Student: The target, a replication protein from Prevotellaceae, offers an exposed strand edge beside greasy helices dotted with charges. How does a small binder satisfy backbone hydrogen bonds, nonpolar patches and charged groups together?

Target: MNKANRTLSWLSINSQMINCLKTKTNHKYSRYDAFIWLLESILINGKKNGEQPLISFSASYIKLADEWKWTRQTVQKFIEELISLSLISAKREGNAYTFTLSEEMKSKIILE

Starting binder, 88 residues: SEEELEELIEFAEEFLERRRRRPDTRGYAVAARKKNGEPLVFLGFLLDEEDELSDEEVLALARAFARREPGVVSVERVFSSSRARRRR

Predicted structure:
Amino acid sequence: MNKANRTLSWLSINSQMINCLKTKTNHKYSRYDAFIWLLESILINGKKNGEQPLISFSASYIKLADEWKWTRQTVQKFIEELISLSLISAKREGNAYTFTLSEEMKSKIILE
Amino acid sequence: SEEELEELIEFAEEFLERRRRRPDTRGYAVAARKKNGEPLVFLGFLLDEEDELSDEEVLALARAFARREPGVVSVERVFSSSRARRRR
Repeated sequence: MNKANRTLSWLSINSQMINCLKTKTNHKYSRYDAFIWLLESILINGKKNGEQPLISFSASYIKLADEWKWTRQTVQKFIEELISLSLISAKREGNAYTFTLSEEMKSKIILE
Repeated sequence: SEEELEELIEFAEEFLERRRRRPDTRGYAVAARKKNGEPLVFLGFLLDEEDELSDEEVLALARAFARREPGVVSVERVFSSSRARRRR
């Protein structure tokens, strides 16, 4: 029997969460764009750690600000709002943060 | 309400269109309703390194998983993105 490395991950979104993401900003790169970028980075660009799924991504707020063309303060506020909505979790590690999906969002099914 | 459901569907469509594309992943979404009438959307990724699942199989899996969520009574719409192999 062959082990295929297939993972199905999802998160559920309600209207309150969408209202946060649709909040208008002065920036060309919207909160919606940043959320999708971050979600994909957590789910796809994460490092493998043994049997755990690829569910983490590390960066400083300064690096995110450069990527999204935001100020560092704007990044920090946005990340804190995502945490308050239970969309992500963040842990400080040195000069960077490691982002994961919240426990409500973690789902993994290994398919044959 | 129907307006809330349409808003969630719109968001799901933008998610699938705007996601960064990778050769071994496929995005999907399911719009559904709970028993209390509340609409919601599931947004997700399938990592399929061996590229063995068809679009139809991905949609069937997404629908089946949404039906297993506690309180979901109907699946209103199921979407997937094209695979992002060899960029367009």

Tutor: Take it swap by swap, comparing each step with the parent sequence, the best design so far. All structures and binding effects here are computed rather than measured, and may be mistaken.

Student: Binder Leu43, in the second strand, pairs its backbone with target Leu11 and rests on target Ile13. Does Leu43→Asn make the binder stickier?

Tutor: No, it is predicted to be less sticky, and no reliable pose emerges. A polar amide probably suits Ile13 poorly.

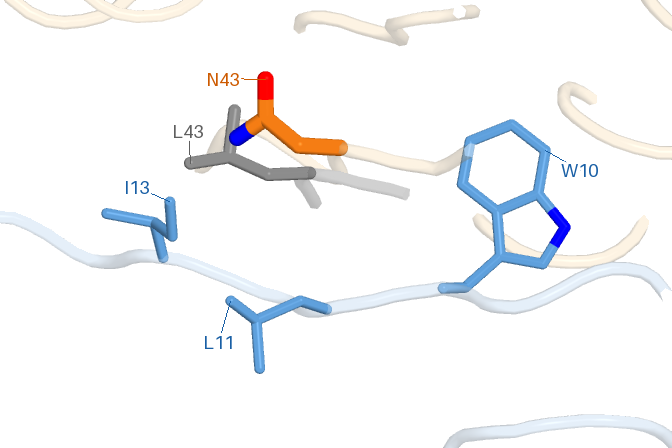
Leu43→Asn near target Trp10, Leu11 and Ile13, with the old side chain gray, the new one orange and target residues blue. Dashes in these pictures mark polar contacts in a single prediction; only those that persist from model to model count as bonds in the text.

Student: Binder Leu40 grazes target Ser12 and Ile13, and loop residue Glu50 grazes target Ala4. How would you classify Leu40→Gly/Glu50→Arg?

Tutor: Neutral, by prediction. Gly40 makes no lasting contact, Arg50 sits near the like charge of target Lys3, and the pose shifts. Neither original side chain seems essential.

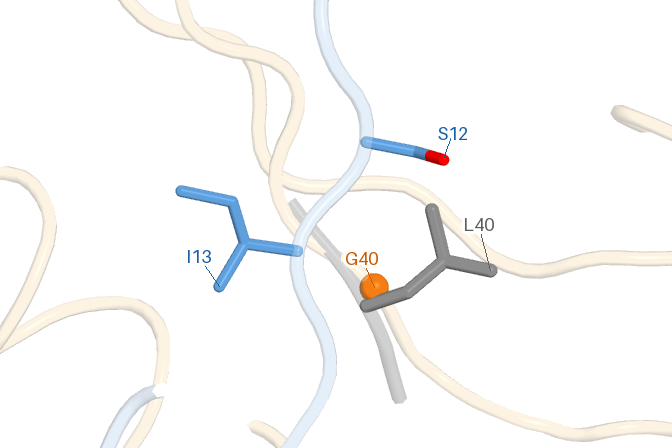
Leu40→Gly near target Ser12 and Ile13.

Student: Binder Glu14, in the first helix, lies on target Tyr32, and strand residue Leu46 on target Leu8. How would Glu14→Arg/Leu46→Val change the interaction?

Tutor: It likely wouldn't change it. Arg14 keeps Tyr32 and hydrogen-bonds to target Ser30, while Val46 meets target Arg6. Binder Arg18 loses its salt bridge to target Asp33, so gains and losses may cancel.

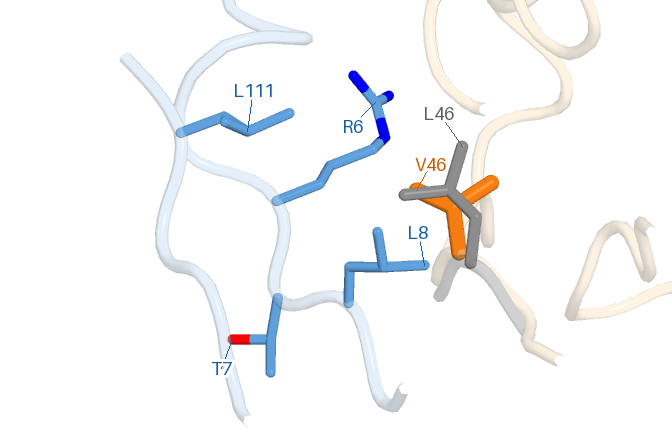
Leu46→Val near target Arg6, Thr7, Leu8 and Leu111.

Student: Binder Phe42 covers target Trp10 and Ser12, next to Leu43 on target Ile13. Is Phe42→Tyr/Leu43→Tyr stickier?

Tutor: No, less sticky in the prediction, with no trustworthy pose. A tyrosine at 43 may crowd the paired strands, though either swap could be responsible.

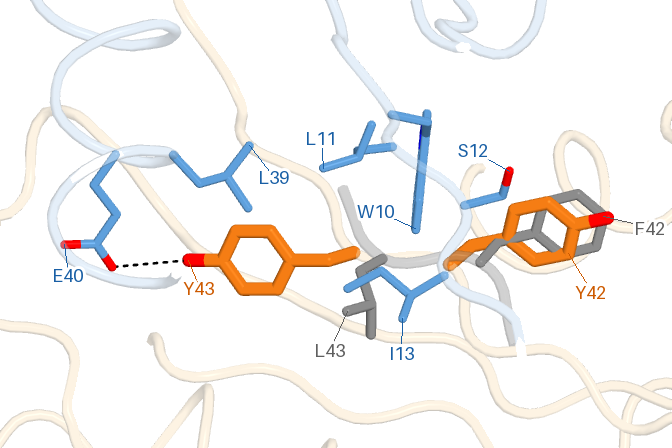
Phe42→Tyr/Leu43→Tyr near target Trp10, Leu11, Ser12 and Ile13.

Student: Binder Glu7 and Glu38 skim target Lys22 and Asn14 respectively, Phe42 covers target Trp10 and Ser12, and Leu47 bonds to target Thr7 through the backbone. Where does Glu7→Leu/Glu38→Lys/Phe42→Met/Leu47→Phe fall?

Tutor: It is computed as neutral. Leu7 meets target Ile18 and Lys22, Lys38 has no steady partner, and Met42 keeps Trp10. Phe47 reaches target Leu43, Ile44 and Lys47 but lacks the backbone bond, perhaps an even trade.

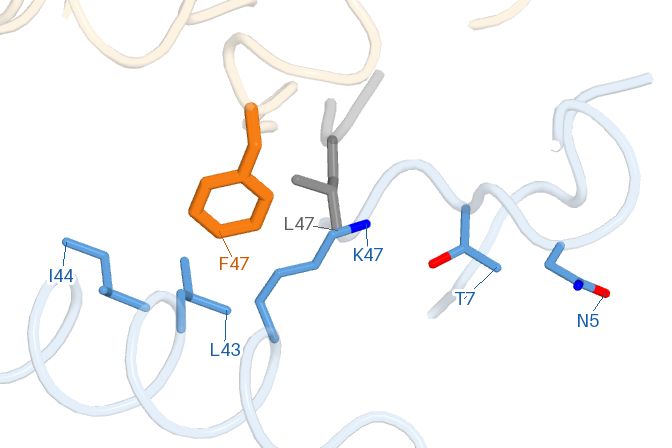
Leu47→Phe near target Thr7, Leu43, Ile44 and Lys47.

Student: Binder Phe45 pairs with target Ser9 and nestles against target Leu39, Glu40, Leu43 and Ile44, while Leu46 touches target Leu8. What would Phe45→Met/Leu46→Phe do?

Tutor: Predicted binding hardly changes. Met45 loses the Ser9 pairing but retains target Leu43 and Ile44, and Phe46 stays on Leu8. Keeping those patches under nonpolar cover may be enough.

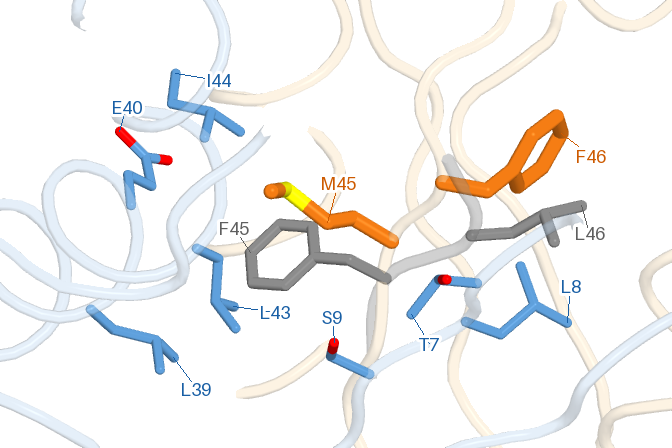
Phe45→Met/Leu46→Phe near target Leu8, Ser9, Leu43 and Ile44.

Student: Binder Glu14 lies on target Tyr32, and loop residue Asp24 has no steady partner. Does Glu14→Arg/Asp24→Glu add stickiness?

Tutor: Yes, it is predicted to be stickier and becomes the parent sequence. Arg14 keeps Tyr32 and forms a salt bridge with target Asp33, while Glu24 stays unengaged. That bridge is a plausible reason: it was absent when Arg14 came with Val46 and brought no gain.

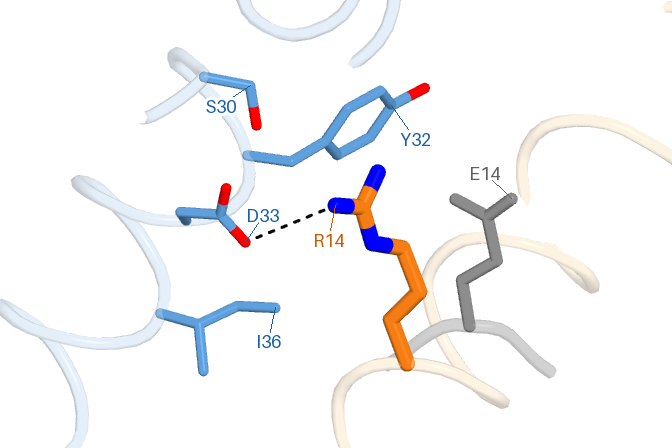
Glu14→Arg near target Ser30, Tyr32, Asp33 and Ile36.

Student: Binder Val41 pairs with and leans on target Ile13, and loop residue Leu53 brushes target Arg6. How does Val41→Ile/Leu53→Glu classify?

Tutor: Neutral, as modelled. Ile41 does the same job, and Glu53 forms a salt bridge with Arg6. A peripheral ion pair competing with water may be worth little.

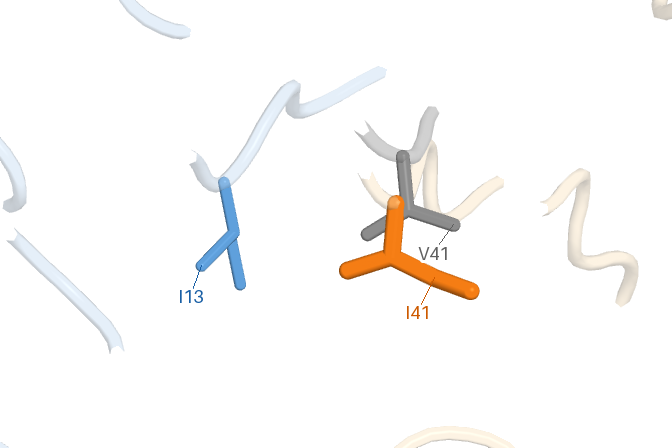
Val41→Ile beside target Ile13.

Student: Binder Glu7 bridges to target Lys22, and Phe11 sits among target Ile13, Ile18, Leu21, Tyr32, Phe35 and Ile36. Binder Arg18 touches target Ile36 and Glu40, and Leu46 skims target Thr7 and Leu8. How would Glu7→Val/Phe11→Tyr/Arg18→Lys/Leu46→Asn affect binding?

Tutor: It is expected to weaken it, and the pose becomes uncertain. Burying a hydroxyl in Phe11's greasy pocket is one suspect, but the swaps can't be separated.

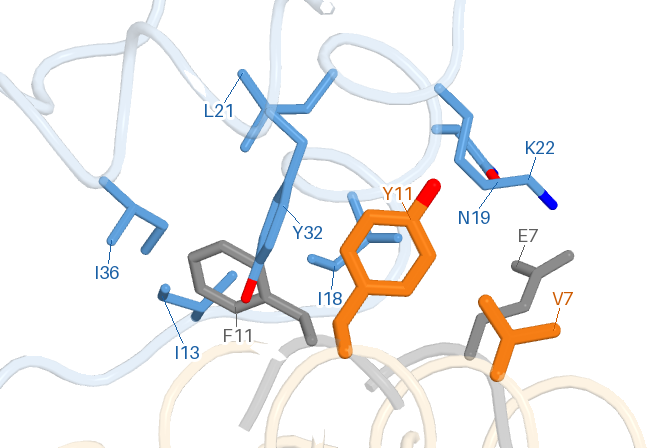
Glu7→Val/Phe11→Tyr near target Ile13, Ile18, Leu21, Lys22, Tyr32 and Ile36.

Student: Binder Thr25 grazes target Ile44, Ala31 and Ser81 lack steady contacts, and Phe45 pairs with target Ser9 while covering target Leu43 and Ile44. Is Thr25→Val/Ala31→Lys/Phe45→Gln/Ser81→Ala any stickier?

Tutor: No, predicted stickiness drops. Val25 settles on Ile44, and Lys31 and Ala81 remain unengaged. Gln45 keeps Ser9 and target Leu43 but loses Ile44; a polar group may be poor cover here.

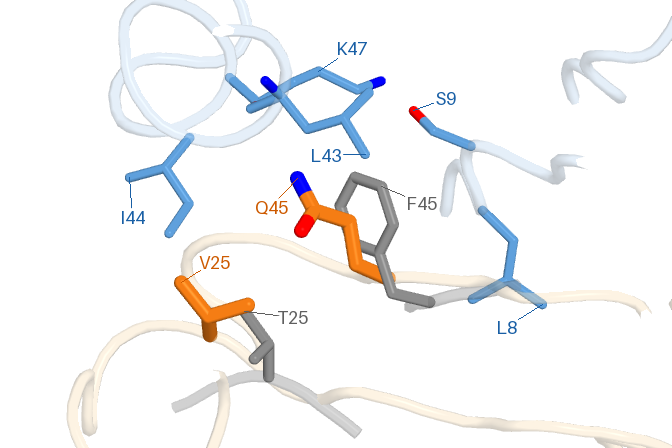
Thr25→Val/Phe45→Gln near target Ser9, Leu43 and Ile44.

Student: Binder Leu47, just past the second strand, now only brushes target Lys47. Is Leu47→Trp affinity-enhancing, affinity-reducing or neutral?

Tutor: Affinity-enhancing, by prediction, and this lone swap is carried forward. Trp47 lies against the target lysine and makes a backbone bond with target Thr7, while binder Asp48 and Glu52 engage target Arg6. The broad indole probably steadies this end of the strand.

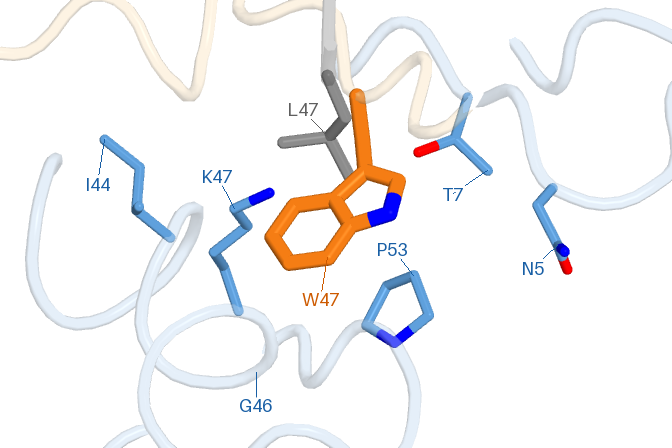
Leu47→Trp near target Thr7, Ile44 and Lys47.

Student: Binder Leu8 touches target Ile13, Asn14 and Ile18, and Val41 pairs with that Ile13. Binder Phe45 pairs with target Ser9 beside target Glu40, Leu43 and Ile44, and second-helix Ala62 touches target Trp10. What would Leu8→Val/Val41→Phe/Phe45→Asp/Ala62→Tyr do?

Tutor: It would weaken predicted binding sharply, leaving no dependable pose. Asp45 would put negative charge by a greasy patch and Glu40, though the added rings might also clash.

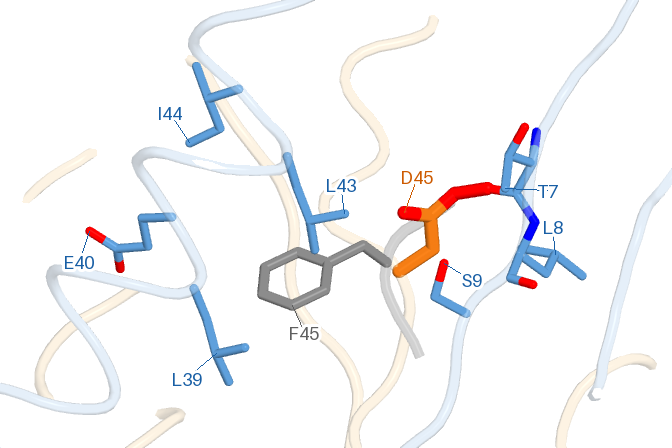
Phe45→Asp near target Ser9, Glu40, Leu43 and Ile44.

Student: Binder Glu7 bridges to target Lys22, and Leu8 touches target Ile13, Asn14 and Ile18. Binder Phe42 covers target Trp10 and Ser12, and Leu53 meets target Arg6. Does Glu7→Lys/Leu8→Ile/Phe42→Asn/Leu53→Tyr make it stickier?

Tutor: No, it is modelled as less sticky. Lys7 faces Lys22 with like charge, Ile8 retains only Ile18, Asn42 keeps Trp10 and hydrogen-bonds to Ser12, and Tyr53 moves to target Lys3. Backbone bonds to target Thr7 and Ser9 vanish, so the cost may be shared.

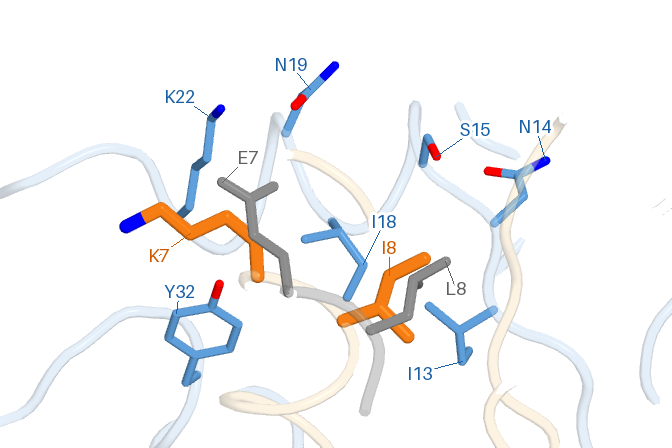
Glu7→Lys/Leu8→Ile near target Ile13, Asn14, Ile18 and Lys22.

Student: Binder Tyr28, Leu40 and Phe65 lightly touch the target around Leu8, Ser12 and Trp10 respectively, and binder Leu43 pairs with target Leu11 and rests on Ile13. Which class fits Tyr28→Gly/Leu40→Val/Leu43→Val/Phe65→Tyr?

Tutor: Affinity-reducing, in the prediction. Gly28 and Val40 make only glancing contact, while Tyr65 reaches target Leu8, Trp10 and Ile110. Val43 keeps the pairing but loses Ile13, suggesting that leucine's reach matters, although glycine could also loosen the first strand.

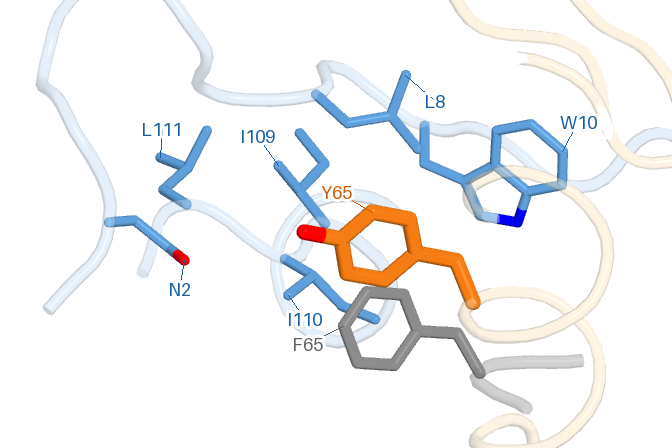
Phe65→Tyr near target Leu8, Trp10 and Ile110.

Student: Binder Leu40, Gly44 and Phe65 only skim the target strand, while Phe45 pairs with target Ser9 and touches target Glu40, Leu43 and Ile44. How would Leu40→Val/Gly44→Ala/Phe45→Trp/Phe65→Arg change things?

Tutor: It is predicted to strengthen binding, giving a new parent sequence. Trp45 keeps the pairing and spreads over target Ser9, Trp10, Leu11, Leu43, Ile44 and Leu111. Ala44 meets target Leu8 and Trp10, Arg65 lies on Trp10, and Val40 stays marginal. Fuller packing between the target's strand and helix may explain the group's gain.

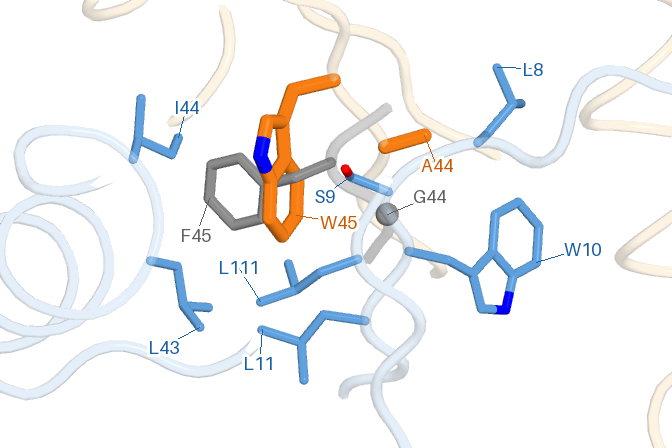
Gly44→Ala/Phe45→Trp near target Leu8, Ser9, Trp10, Leu11, Leu43, Ile44 and Leu111.

Student: Binder Trp45 fills that space, Glu7 bridges to target Lys22, Glu24 is unengaged, and Ala62 skims target Leu8 and Trp10. Is Glu7→Asp/Glu24→Asp/Trp45→Phe/Ala62→Met stickier?

Tutor: No, computed stickiness falls. Asp7 keeps the bridge, Asp24 stays free, and Met62 presses on Leu8 and Trp10. Phe45 holds only target Leu43 and Ile44 and loses the Ser9 pairing, which supports a role for the larger ring without isolating it.

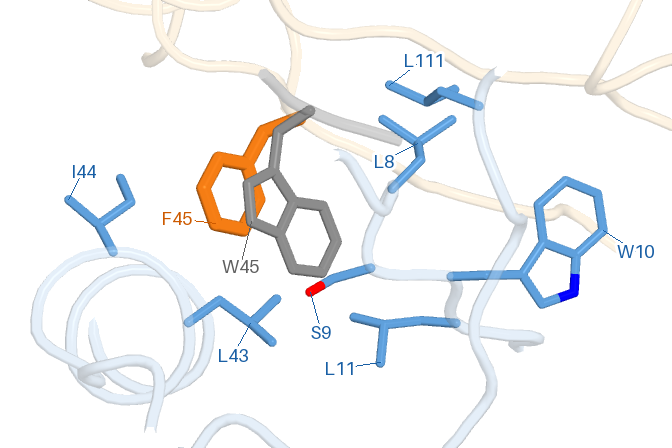
Trp45→Phe near target Ser9, Leu11, Leu43, Ile44 and Leu111.

Student: Binder Glu7 bridges to target Lys22, and loop residue Val72 has no steady contact. How would you classify Glu7→Asp/Val72→Arg?

Tutor: As predicted to enhance affinity, so both swaps are kept. Asp7 preserves the bridge and Arg72 finds no partner. Elsewhere, binder Glu10 gains target Tyr32 and Val30 gains target Trp10, but other contacts go, so the cause is unclear.

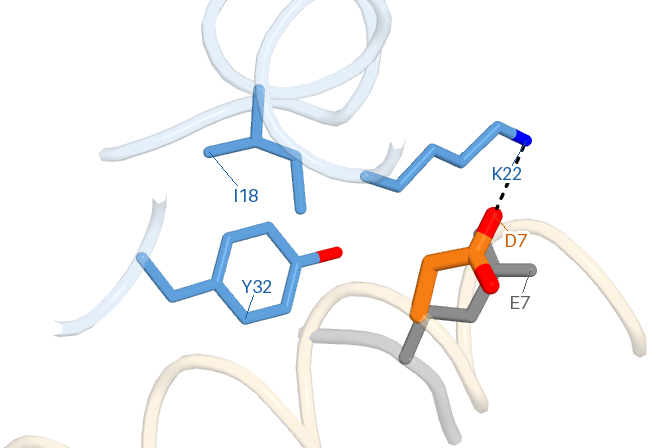
Glu7→Asp near target Ile18, Lys22 and Tyr32.

Student: Binder Phe15 rests on target Ile36, and Arg65 on target Trp10 and Ile110. What would Phe15→Trp/Arg65→Phe do to the interaction?

Tutor: The prediction is a large weakening. Trp15 still touches Ile36, and Phe65 keeps Trp10 while trading Ile110 for target Ile109. Binder Arg18 loses target Trp37 and Val30 loses Trp10, but these changes hardly explain such a drop.

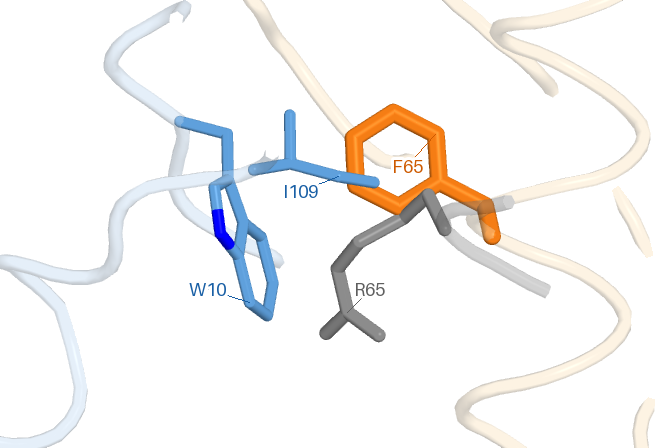
Arg65→Phe near target Trp10 and Ile109, with the old binder laid onto the new pose.

Student: Binder Leu43 still pairs with target Leu11 and rests on target Ile13. Does Leu43→Arg make the binder stickier?

Tutor: No, it is predicted to be far less sticky, with no credible pose. A long, charged side chain probably cannot fit this nonpolar spot. Together with asparagine, tyrosine and valine, it suggests that both size and greasiness count here.

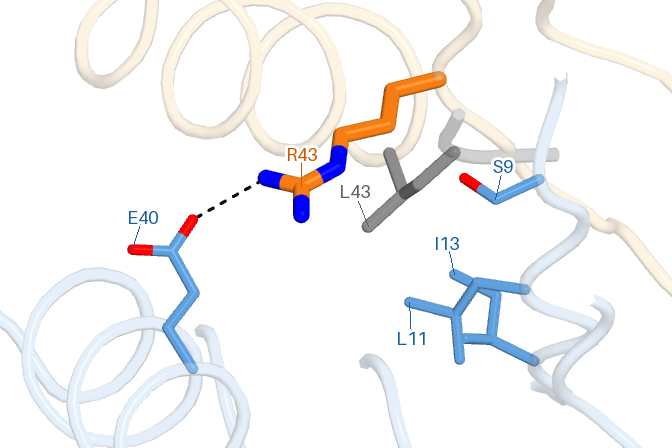
Leu43→Arg near target Ser9, Leu11, Ile13 and Glu40.

Student: Which design comes out best overall?

Tutor: The one carrying Glu7→Asp/Glu14→Arg/Asp24→Glu/Leu40→Val/Gly44→Ala/Phe45→Trp/Leu47→Trp/Phe65→Arg/Val72→Arg. It is predicted to bind far better than the start, with a confidently modelled interface.

Final binder: SEEELEDLIEFAERFLERRRRRPETRGYAVAARKKNGEPVVFLAWLWDEEDELSDEEVLALARARARREPGRVSVERVFSSSRARRRR

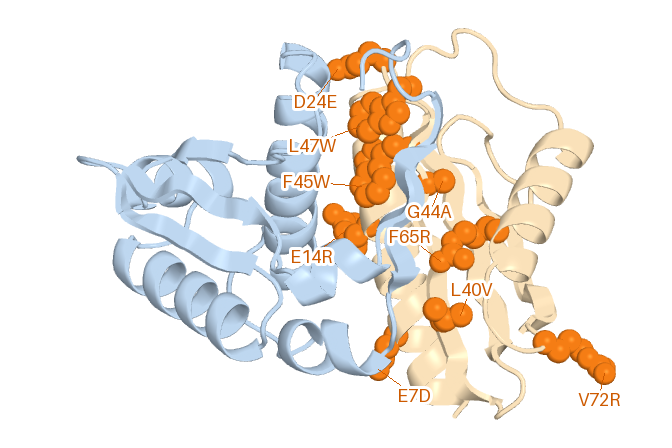
The whole final complex, with the target pale blue, the binder pale orange and side chains that differ from the start as orange spheres.

Student: So what does this target want from a binder?

Tutor: The predictions favor a strand that pairs, through binder positions 41, 43, 45 and 47, with the backbone of target Ile13, Leu11, Ser9 and Thr7. They favor leucine at 43 against target Ile13, tryptophan at 45 between the target's strand and helix, and tryptophan at 47 against target Ile44 and Lys47. Binder Phe42, Ala44 and Arg65 cover target Trp10.

On the first helix, the favored design puts nonpolar Leu8, Phe11 and Phe15 over target Ile13, Ile18, Tyr32 and Ile36. Opposite charges line the rim: binder Asp7 meets target Lys22, Arg14 meets target Asp33, and Arg18 and Arg19 meet target Glu40.

The predictions most directly disfavor polar or charged side chains at binder position 43. On evidence from grouped swaps, they also argue against polar residues at 45, tyrosine at 11, lysine at 7, and combining tryptophan at 15 with phenylalanine at 65.